Target: Structural protein (the chain shown may be a single domain of it).

Target sequence: MPLDKKTFICVASGPSLTDEDCHLIMRTNYPIIAVNNSWRKVPTCDHIYAGDLTWWRKYHDEVPNTMVKWTSIRTTIKDYPDIQYMPIPAKGPFNSGMRAICLAHNLGAERVLLLGYDCSLANGLHWHGPHIDDLSNPKDSDIEKWHGCFNQVPDIIGTMSVINCSRYTELKTFKTNTLEDELWSSSIRL

Starting design, a 65-residue minibinder: MDNDTPEEYEERKARNRAIAARLKALALEAVDIWAETPPSAGRIKERLHELALQLVLVGGDIASL

Backbone model:
């Protein structure tokens, strides 16, 4: 079945992401963008975004060639020419989760569904940007930094809708809905 | 490969992409069985997930030939 490129799904590694979520989205015909190591949870995904050279040095050769590779860091592309460059018209701060949403917009999406975008201390200690080696627990200042990244997105994405379908989320930037309700309106294509 | 005519090159690439698409369909079958496998059968569930990943990896390798 050909891809319906009007809706994209972005998958991050928030603890609310379930095997059932991953199964549901792999059975859609919507393009899937995986953030960092989330690609292992959705191996049929179409795109992978990672923002750090250190991540690409460690994992580049493990990423299947079925996935288009993206970054916003030009030095990474010098080392790995098969990685595509994705510019972001924002001043910062950045994280890979928000960059994946911008990638969907650049690829022509009209709607983006988010999974694993918890941005929360409540369900685990480790919703961080990619490659956080700091052993300290997240703090209220980290929550503000997450919102600082995501709150830039509406000014970038024009009329594209973003619906946070994460089973649990503290991210306030985007509307929320259940994954099933968003898929119900167009799920018959399988 | 260097000896392919443009027509032979495009035919080979189309054939390889078709094989990769069939491998992706098999990966999705493994994902379906994985989803039906209870967590109490965790070793089998893990092997099914790895099978899906390997089918995708092989498909990507073939598609890039």
């Amino acid at each position: 079945m050909p891809l319906d490129k009007k809706t994209f799904i972005c998958v991050a590694s928030g603890p609310s992401l379930t095997d059932e979520d991953c199964h549901l989205i792999m059975r859609t015909n919507y393009p899937i963008i995986a953030v960092n190591n989330s690609w292992r949870k959705v191996p049929t995904c179409d795109h992978i975004y990672a923002g750090d050279l250190t991540w690409w040095r460690k994992y580049h050769d493990e990423v299947p060639n079925t996935m288009v590779k993206w970054t916003s860091i030009r030095t990474t592309i010098k080392d790995y020419p098969d990685i595509q460059y994705m510019p972001i018209p924002a001043k910062g701060p950045f994280n890979s989760g928000m960059r994946a949403i911008c990638l969907a917009h650049n690829l022509g999406a009209e709607r983006v569904l988010l999974l694993g975008y918890d941005c929360s201390l409540a369900n685990g200690l480790h919703w961080h940007g990619p490659h956080i080696d700091d052993l300290s627990n997240p703090k209220d200042s980290d929550i503000e930094k997450w919102h600082g990244c995501f709150n830039q997105v509406p000014d970038i994405i024009g009329t594209m809708s973003v619906i946070n379908c994460s089973r649990y989320t503290e991210l306030k930037t985007f509307k929320t809905n259940t994954l099933e309700d968003e898929l119900w309106s167009s799920s018959i294509r399988l | 490969m260097d000896n392919d005519t443009p027509e032979e090159y495009e035919e080979r690439k189309a054939r390889n992409r078709a094989i990769a698409a069939r491998l992706k369909a098999l990966a999705l079958e493994a994902v379906d069985i994985w989803a039906e496998t209870p967590p109490s059968a965790g070793r089998i569930k893990e092997r099914l997930h790895e099978l899906a990943l390997q089918l995708v990896l092989v498909g990507g390798d073939i598609a890039s030939l």

Every structure, contact and outcome on this page comes from computation, not from measurement.

## Design 1: W34Y

The starting design is the current lead. Its W34, on helix 1, packs against D19 and H23 of the target. The edit swaps one aromatic residue for a smaller one.

As long as W34Y is included, the binder is predicted to underperform the current lead. Y34 still packs on the target's H23 but no longer reaches D19, and the binder's D32 loses its H-bond to H23. K24 gains a salt bridge with the target's D46, which apparently doesn't compensate. The smaller ring covering less of the target may be part of the cost.

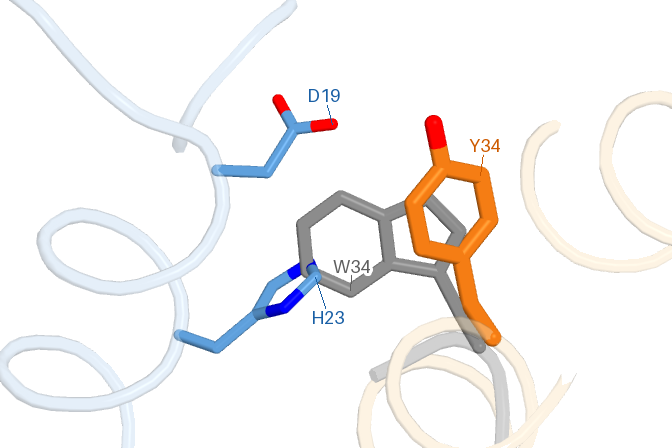
Close-up of W34Y with the target's D19 and H23; the old side chain is gray, the new one orange and the target's residues blue. Dashes in these pictures mark polar contacts in a single prediction; some don't hold up in repeat predictions, and the text doesn't count them.

## Design 2: G60W

The lead is still the starting design. G60 sits on helix 2 and makes only marginal contact with the target's N65 and T66. The edit puts the largest natural side chain there.

Owing to G60W, the complex is predicted to weaken greatly. The model finds no placement for W60 that can be trusted, so its contacts can't be read. The likely problem is bulk: glycine has no side chain, and there may be little room for one this close to the target.

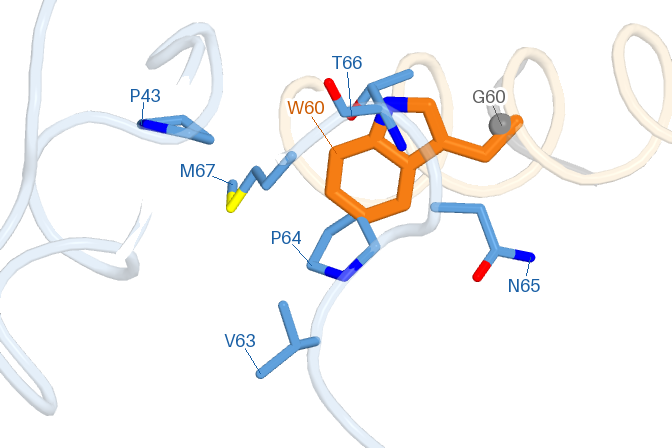
Close-up of G60W, laid onto the earlier design's pose, with the target's P43, V63, P64, N65, T66 and M67.

## Design 3: K24Y/W34Y/G60L

Three edits go onto the starting design together. K24 packs on the target's T44, W34 on D19 and H23, and G60 lies close to N65 and T66 with little real contact.

Predicted outcome of K24Y/W34Y/G60L: destabilizes the complex with the target. None of the three new side chains has a reliable modelled position. L60 again puts bulk where glycine was, which may contribute, but the trio can't show how the loss divides.

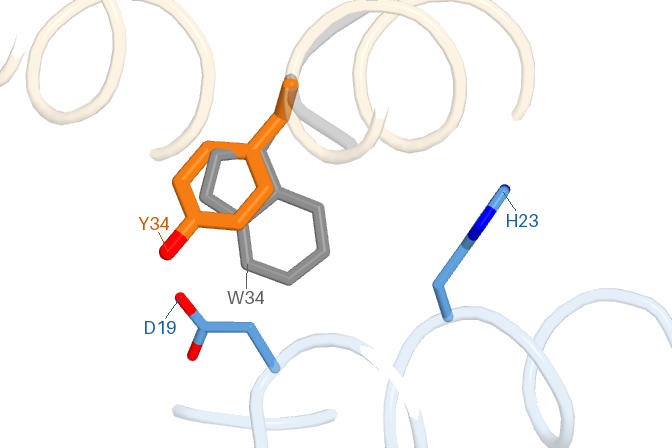
Close-up of W34Y from this design, laid onto the earlier design's pose, with the target's D19 and H23.

## Design 4: D32N/W34H/L57Y

The starting design remains the base. D32 makes an H-bond to the target's H23 and a salt bridge with R27. W34 packs on D19 and H23, and L57, on helix 2, packs on P64.

As long as D32N/W34H/L57Y is included, the binder is predicted to fall far behind the current lead. The interface can't be modelled with confidence, so no new contacts are available. Asparagine is neutral and can't keep a salt bridge with R27. That may be one of the costs, though the other two edits could matter as much.

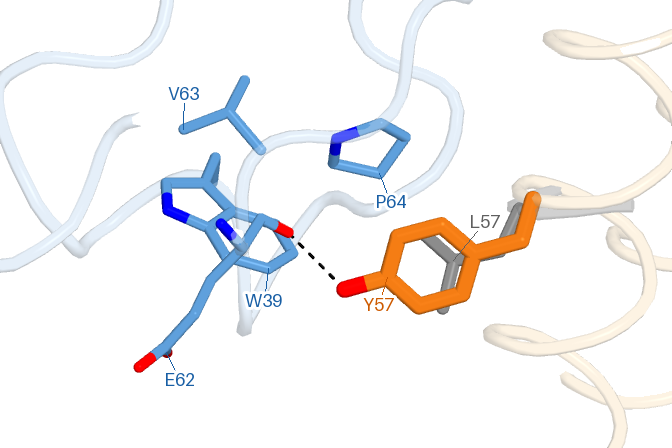
Close-up of L57Y with the target's W39, E62, V63 and P64.

## Design 5: A63V

A63 is near the end of helix 2 and has no steady contact with the target in the starting design. The edit adds a little nonpolar bulk.

Owing to A63V, the complex is predicted to strengthen. V63 now packs on the target's N65, while the binder's V56 gives up its contact with T66. The larger side chain probably helps by reaching a surface that alanine is too short to touch. A63V is carried forward, and this design becomes the current lead.

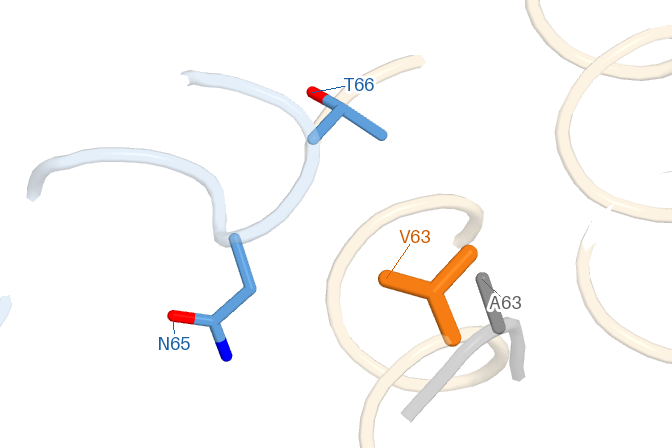
Close-up of A63V with the target's N65 and T66.

## Design 6: A27K/V31A/L57Q

With V63 in place, three more positions change. A27 only grazes the target's T44, V31 packs on H23 and M26, and L57 packs on P64.

Predicted outcome of A27K/V31A/L57Q: strongly destabilizes the complex with the target. No trustworthy pose emerges for any of the new residues. Two of the edits shrink or polarize nonpolar contact residues, a plausible source of the loss, but the design doesn't separate them from A27K.

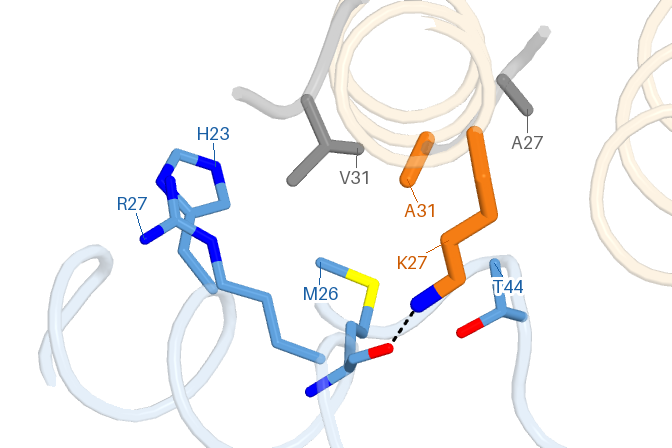
Close-up of V31A and A27K with the target's H23, M26, R27 and T44.

## Design 7: A35H/V63S/S64Q

The lead still carries only A63V. A35 packs on the target's H23, V63 packs on N65, and S64 makes an H-bond to N65.

As long as A35H/V63S/S64Q is included, the binder is predicted to trail the current lead by a wide margin. H35 touches both E20 and H23, but V31 and W34 lose their contacts with H23. S63 has no steady contact, and Q64 packs on N65 without the earlier H-bond. The larger residue at 35 may crowd its neighbors, though the edits at 63 and 64 blur the picture.

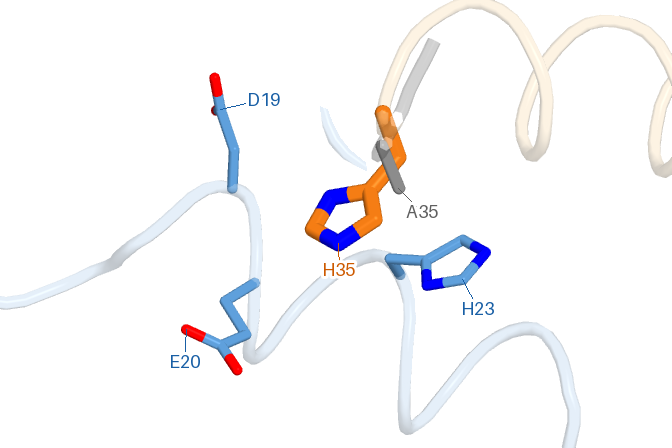
Close-up of A35H with the target's D19, E20 and H23.

## Design 8: L26M/W34Y/S40G

W34 packs on the target's D19 and H23. L26, on helix 1, and S40, in the loop between the helices, make no steady contact with the target.

Owing to L26M/W34Y/S40G, the complex is predicted to strengthen. Y34 keeps H23 and loses D19. K24 gains an H-bond to the backbone of the target's T44, and V31 and A35 now pack on R27. In exchange, L28 loses M26, D32 loses its H-bond to H23, and A35 loses H23.

W34Y alone was predicted to hurt the starting design, so the benefit depends on the company it keeps, and the contacts don't say which edit supplies it. All three are carried forward with A63V, making this the current lead.

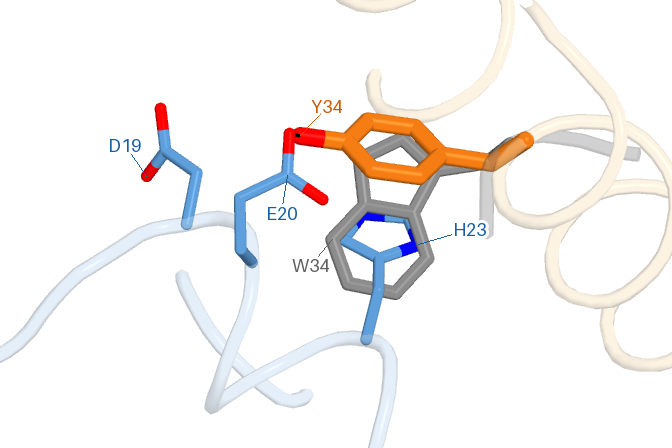
Close-up of W34Y, with the old binder laid onto the new pose, and the target's D19, E20 and H23.

## Design 9: V63L

In the current lead, V63 packs on the target's N65 and T66. Leucine is slightly larger and equally nonpolar.

Predicted outcome of V63L: leaves the complex with the target essentially unchanged. L63 packs on the same two residues. Either nonpolar side chain appears to suit this spot. The lead keeps V63.

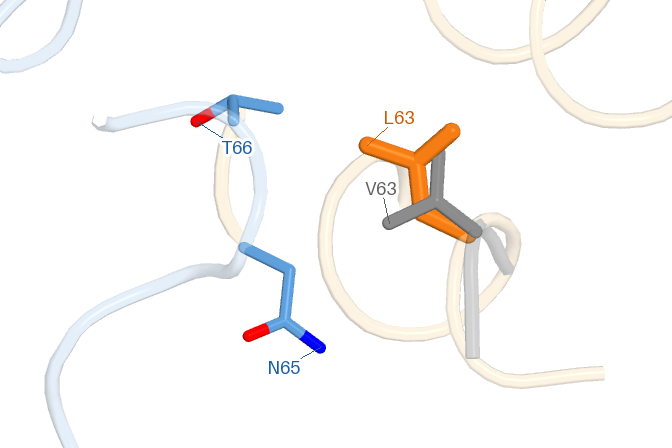
Close-up of V63L with the target's N65 and T66.

## Design 10: L28K

L28, on helix 1, packs on the target's T44 and R189, and its backbone makes an H-bond to R189. The edit brings in a long, positively charged side chain.

As long as L28K is included, the binder is expected to track the current lead closely. K28 still packs on T44, loses R189, and makes H-bonds to the backbone of the target's M26 and T28. The new polar contacts probably offset the lost ones. The lead keeps L28.

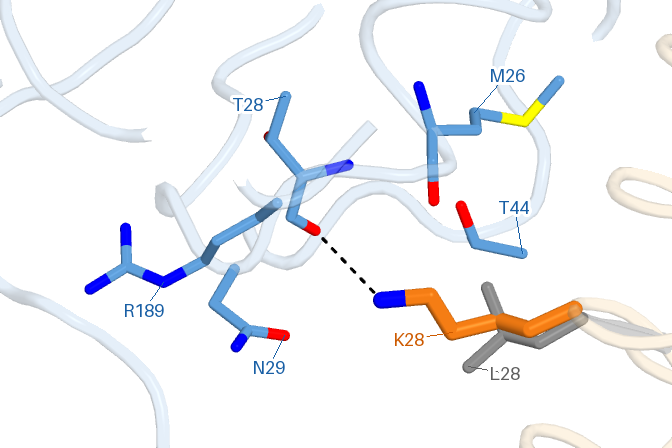
Close-up of L28K with the target's M26, T28, N29, T44 and R189.

## Design 11: M26L/Y34W/G40R

This design puts back the earlier residues at 26 and 34 and tries arginine at 40. In the lead, Y34 packs on the target's H23, while M26 and G40 have no steady contact with it.

Owing to M26L/Y34W/G40R, the complex is predicted to weaken greatly. W34 packs on D19 and E20 instead of H23, and neither L26 nor R40 touches the target steadily. Losing H23 may matter, but the contacts don't account for so large a drop, and the three edits aren't separated.

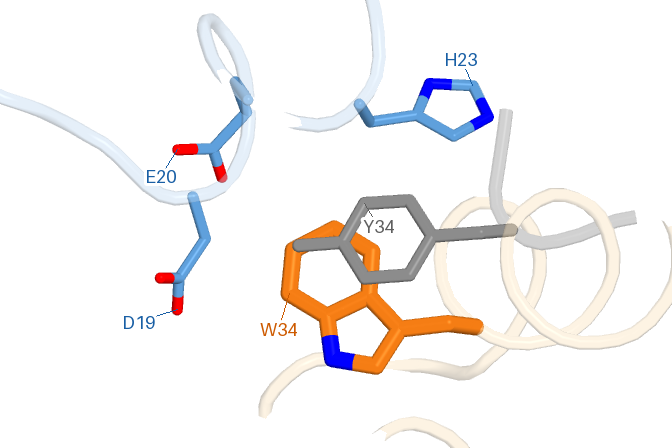
Close-up of Y34W with the target's D19, E20 and H23.

## Design 12: L57M

L57 packs on the target's W39 and P64 in the current lead. Methionine is also nonpolar, but longer and more flexible.

Predicted outcome of L57M: destabilizes the complex with the target. M57 keeps W39 but loses P64. On helix 1, V31 and A35 lose R27, and Y34 trades its packing on H23 for an H-bond to D19. L28 picks up M26, and D32 regains an H-bond to H23. The less compact side chain probably fills this spot less well.

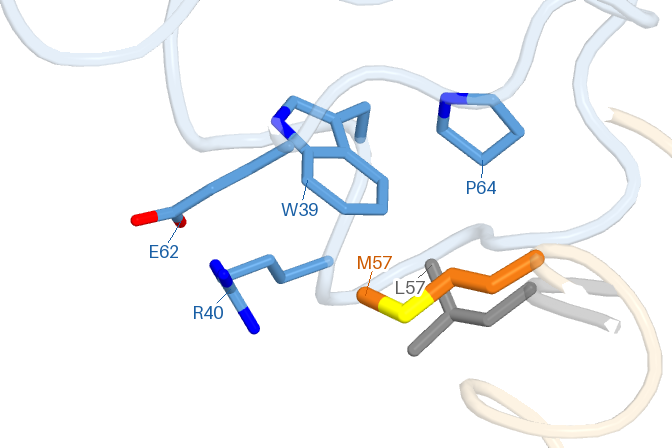
Close-up of L57M with the target's W39, R40, E62 and P64.

## Design 13: A27S/Y34H/L53M

The base is still the design 8 binder. A27 grazes the target's T44, Y34 packs on H23, and L53, on helix 2, packs on P43.

As long as A27S/Y34H/L53M is included, the binder is predicted to underperform the current lead by a large margin. H34 still packs on H23, and M53 touches more of the target than before, adding W39 and R40. But K24 loses its H-bond to the backbone of T44, and V31 and A35 lose R27. Histidine's smaller, more polar ring may be a poorer fit at 34, though no single edit can be blamed.

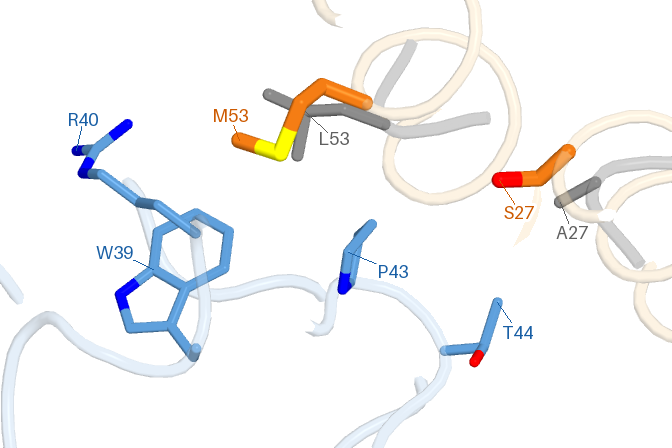
Close-up of L53M and A27S with the target's W39, R40, P43 and T44.

## Design 14: Y34F/V56T/V63A

Y34 packs on the target's H23, V56 on P43 and P64, and V63 on N65 and T66.

Owing to Y34F/V56T/V63A, the complex is predicted to weaken. F34 packs on D19, E20 and H23, and T56 keeps both prolines, but A63 has no steady contact and V31 loses R27. The shortened side chain at 63 is a likely contributor, since A63V alone was predicted to help. The other two edits may add to the loss.

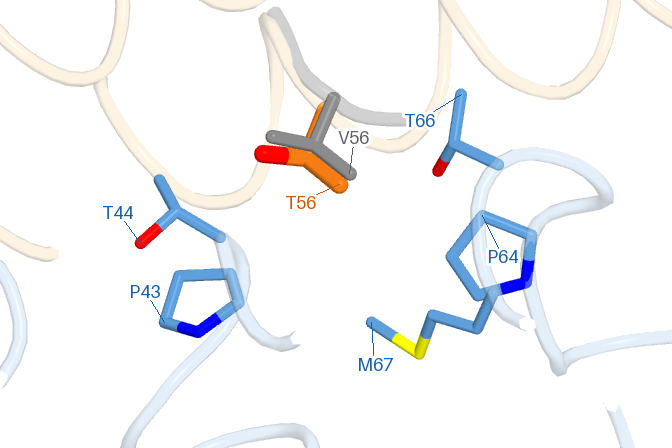
Close-up of V56T with the target's P43, T44, P64, T66 and M67.

## Design 15: L57I

L57 is tested again, this time with a residue of the same size and polarity but a different shape. In the lead it packs on the target's W39 and P64.

Predicted outcome of L57I: destabilizes the complex with the target. I57 loses W39 and only skims P64. V31 and A35 again lose R27, while Y34 swaps its packing on H23 for an H-bond to D19. Since size and polarity hardly change, the shape of leucine is probably what counts here.

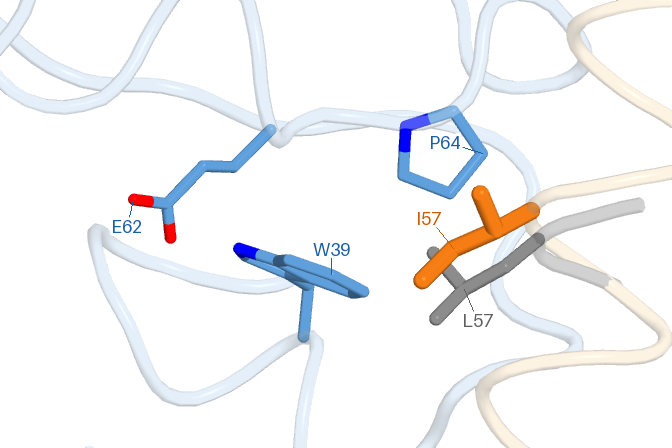
Close-up of L57I with the target's W39, E62 and P64.

## Design 16: A20P/V31H/D32S

All three edits fall on helix 1. A20 lies near the target's T66 with little contact, V31 packs on H23, M26 and R27, and D32 forms salt bridges with R27 and R189.

As long as A20P/V31H/D32S is included, the binder is predicted to land far below the current lead. The whole pose shifts. H31 packs on C22, H23 and M26 and makes an H-bond to H23, while S32 packs on H23 without any salt bridge. E29 takes up a salt bridge with R27, but K24 loses both its H-bond to T44 and its salt bridge with D46. Proline tends to disrupt helices and serine carries no charge, so either could contribute.

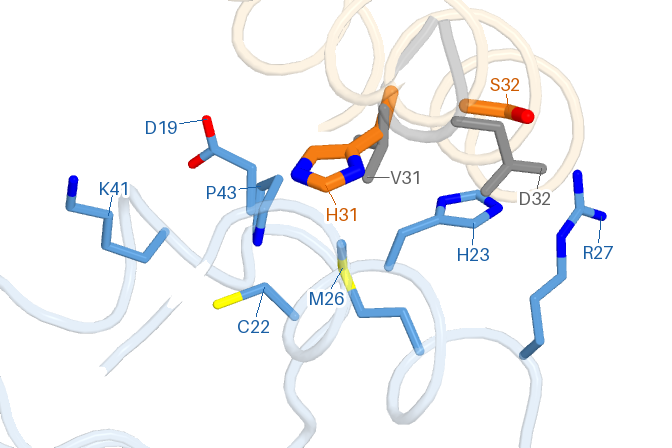
Close-up of V31H and D32S, with the old binder laid onto the new pose, and the target's D19, C22, H23, M26, R27, K41 and P43.

## Design 17: S64D

S64, by the end of helix 2, makes an H-bond to the target's N65. Aspartate is also small and polar, but adds a negative charge.

Owing to S64D, the complex is predicted to stay about as strong as before. D64 keeps the H-bond to N65 and packs on it too. A small polar side chain seems to be enough here, with or without the charge. The lead keeps S64.

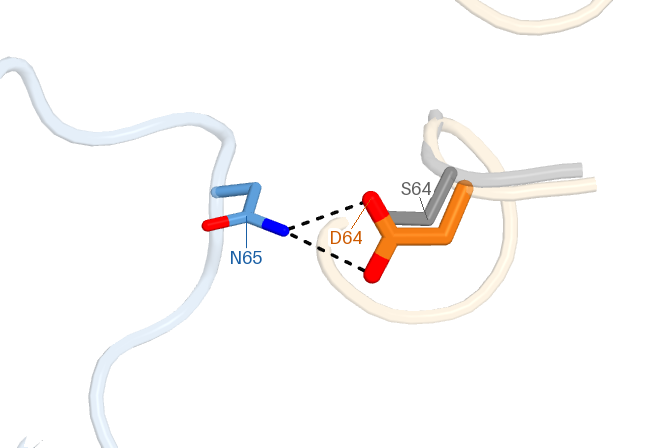
Close-up of S64D with the target's N65.

## Design 18: V31T

V31 packs on the target's H23, M26 and R27. Threonine is close to valine in size but more polar.

Predicted outcome of V31T: destabilizes the complex with the target. T31 keeps only M26. A35 loses R27, and H49, on helix 2, loses its H-bond to H23. D32 gains an H-bond to H23 and Y34 one to D19, but these don't appear to make up the difference. The added polarity probably suits this packed position less well.

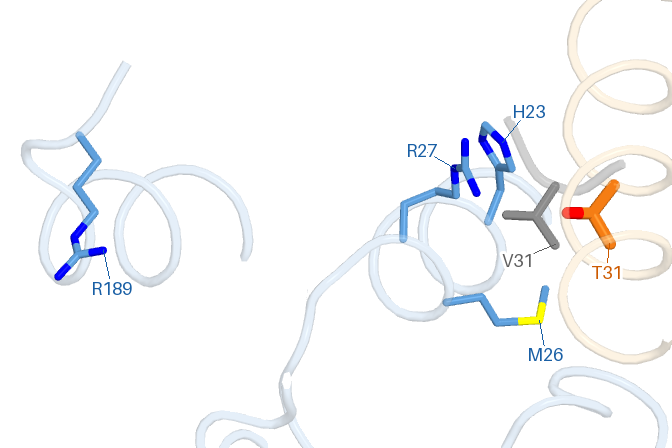
Close-up of V31T with the target's H23, M26, R27 and R189.

## Final design

The best design overall is the one from design 8, which carries A63V/L26M/W34Y/S40G. It is predicted to bind far better than the starting design.

Final sequence: MDNDTPEEYEERKARNRAIAARLKAMALEAVDIYAETPPGAGRIKERLHELALQLVLVGGDIVSL

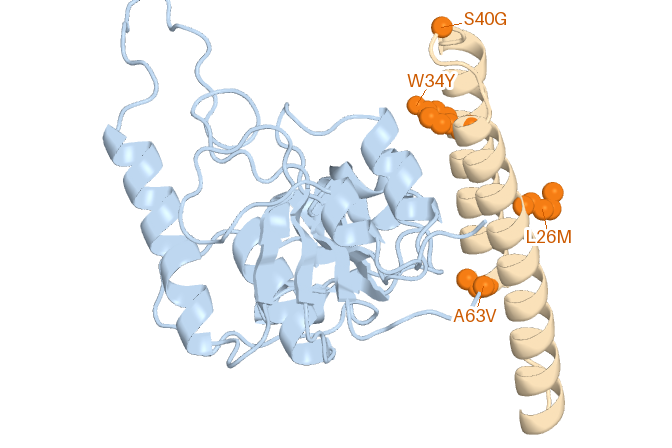
The whole final complex, with the target in pale blue, the binder in pale orange, and the side chains that differ from the start as orange spheres.

## What this target wants from a binder

The predictions favor two helices with a nonpolar core and charged or polar contacts around it. The clearest demand is at 57, where leucine packs on the target's W39 and P64. Methionine and isoleucine each cost strength on their own, and the designs with tyrosine or glutamine there also did poorly. Position 31 wants valine against H23, M26 and R27: threonine alone is worse, and alanine and histidine appear only in designs that fell far behind.

At 63, the predictions favor a mid-sized nonpolar residue beside N65 and T66. Valine beats alanine, and leucine does as well as valine. Next to it, 64 needs something small and polar for N65, with serine and aspartate about equal. Position 60 is best left as glycine, since tryptophan alone is very costly and leucine appears only in a weaker design.

Some positions give softer lessons. D32 faces the target's R27 and R189, so a negative charge makes sense, and both designs that removed it lost badly, though always alongside other edits. K24 suits T44 and D46, but its replacement was never tested alone. Position 28 tolerates leucine or lysine. At 34, the best design has tyrosine against H23, yet the same edit hurt the starting design, so its value depends on the surrounding sequence.

The predictions advise against bulk at 60, polar residues at 31 and 57, and loss of the nonpolar side chain at 63. They also warn against counting contacts alone, since several weaker designs gained some.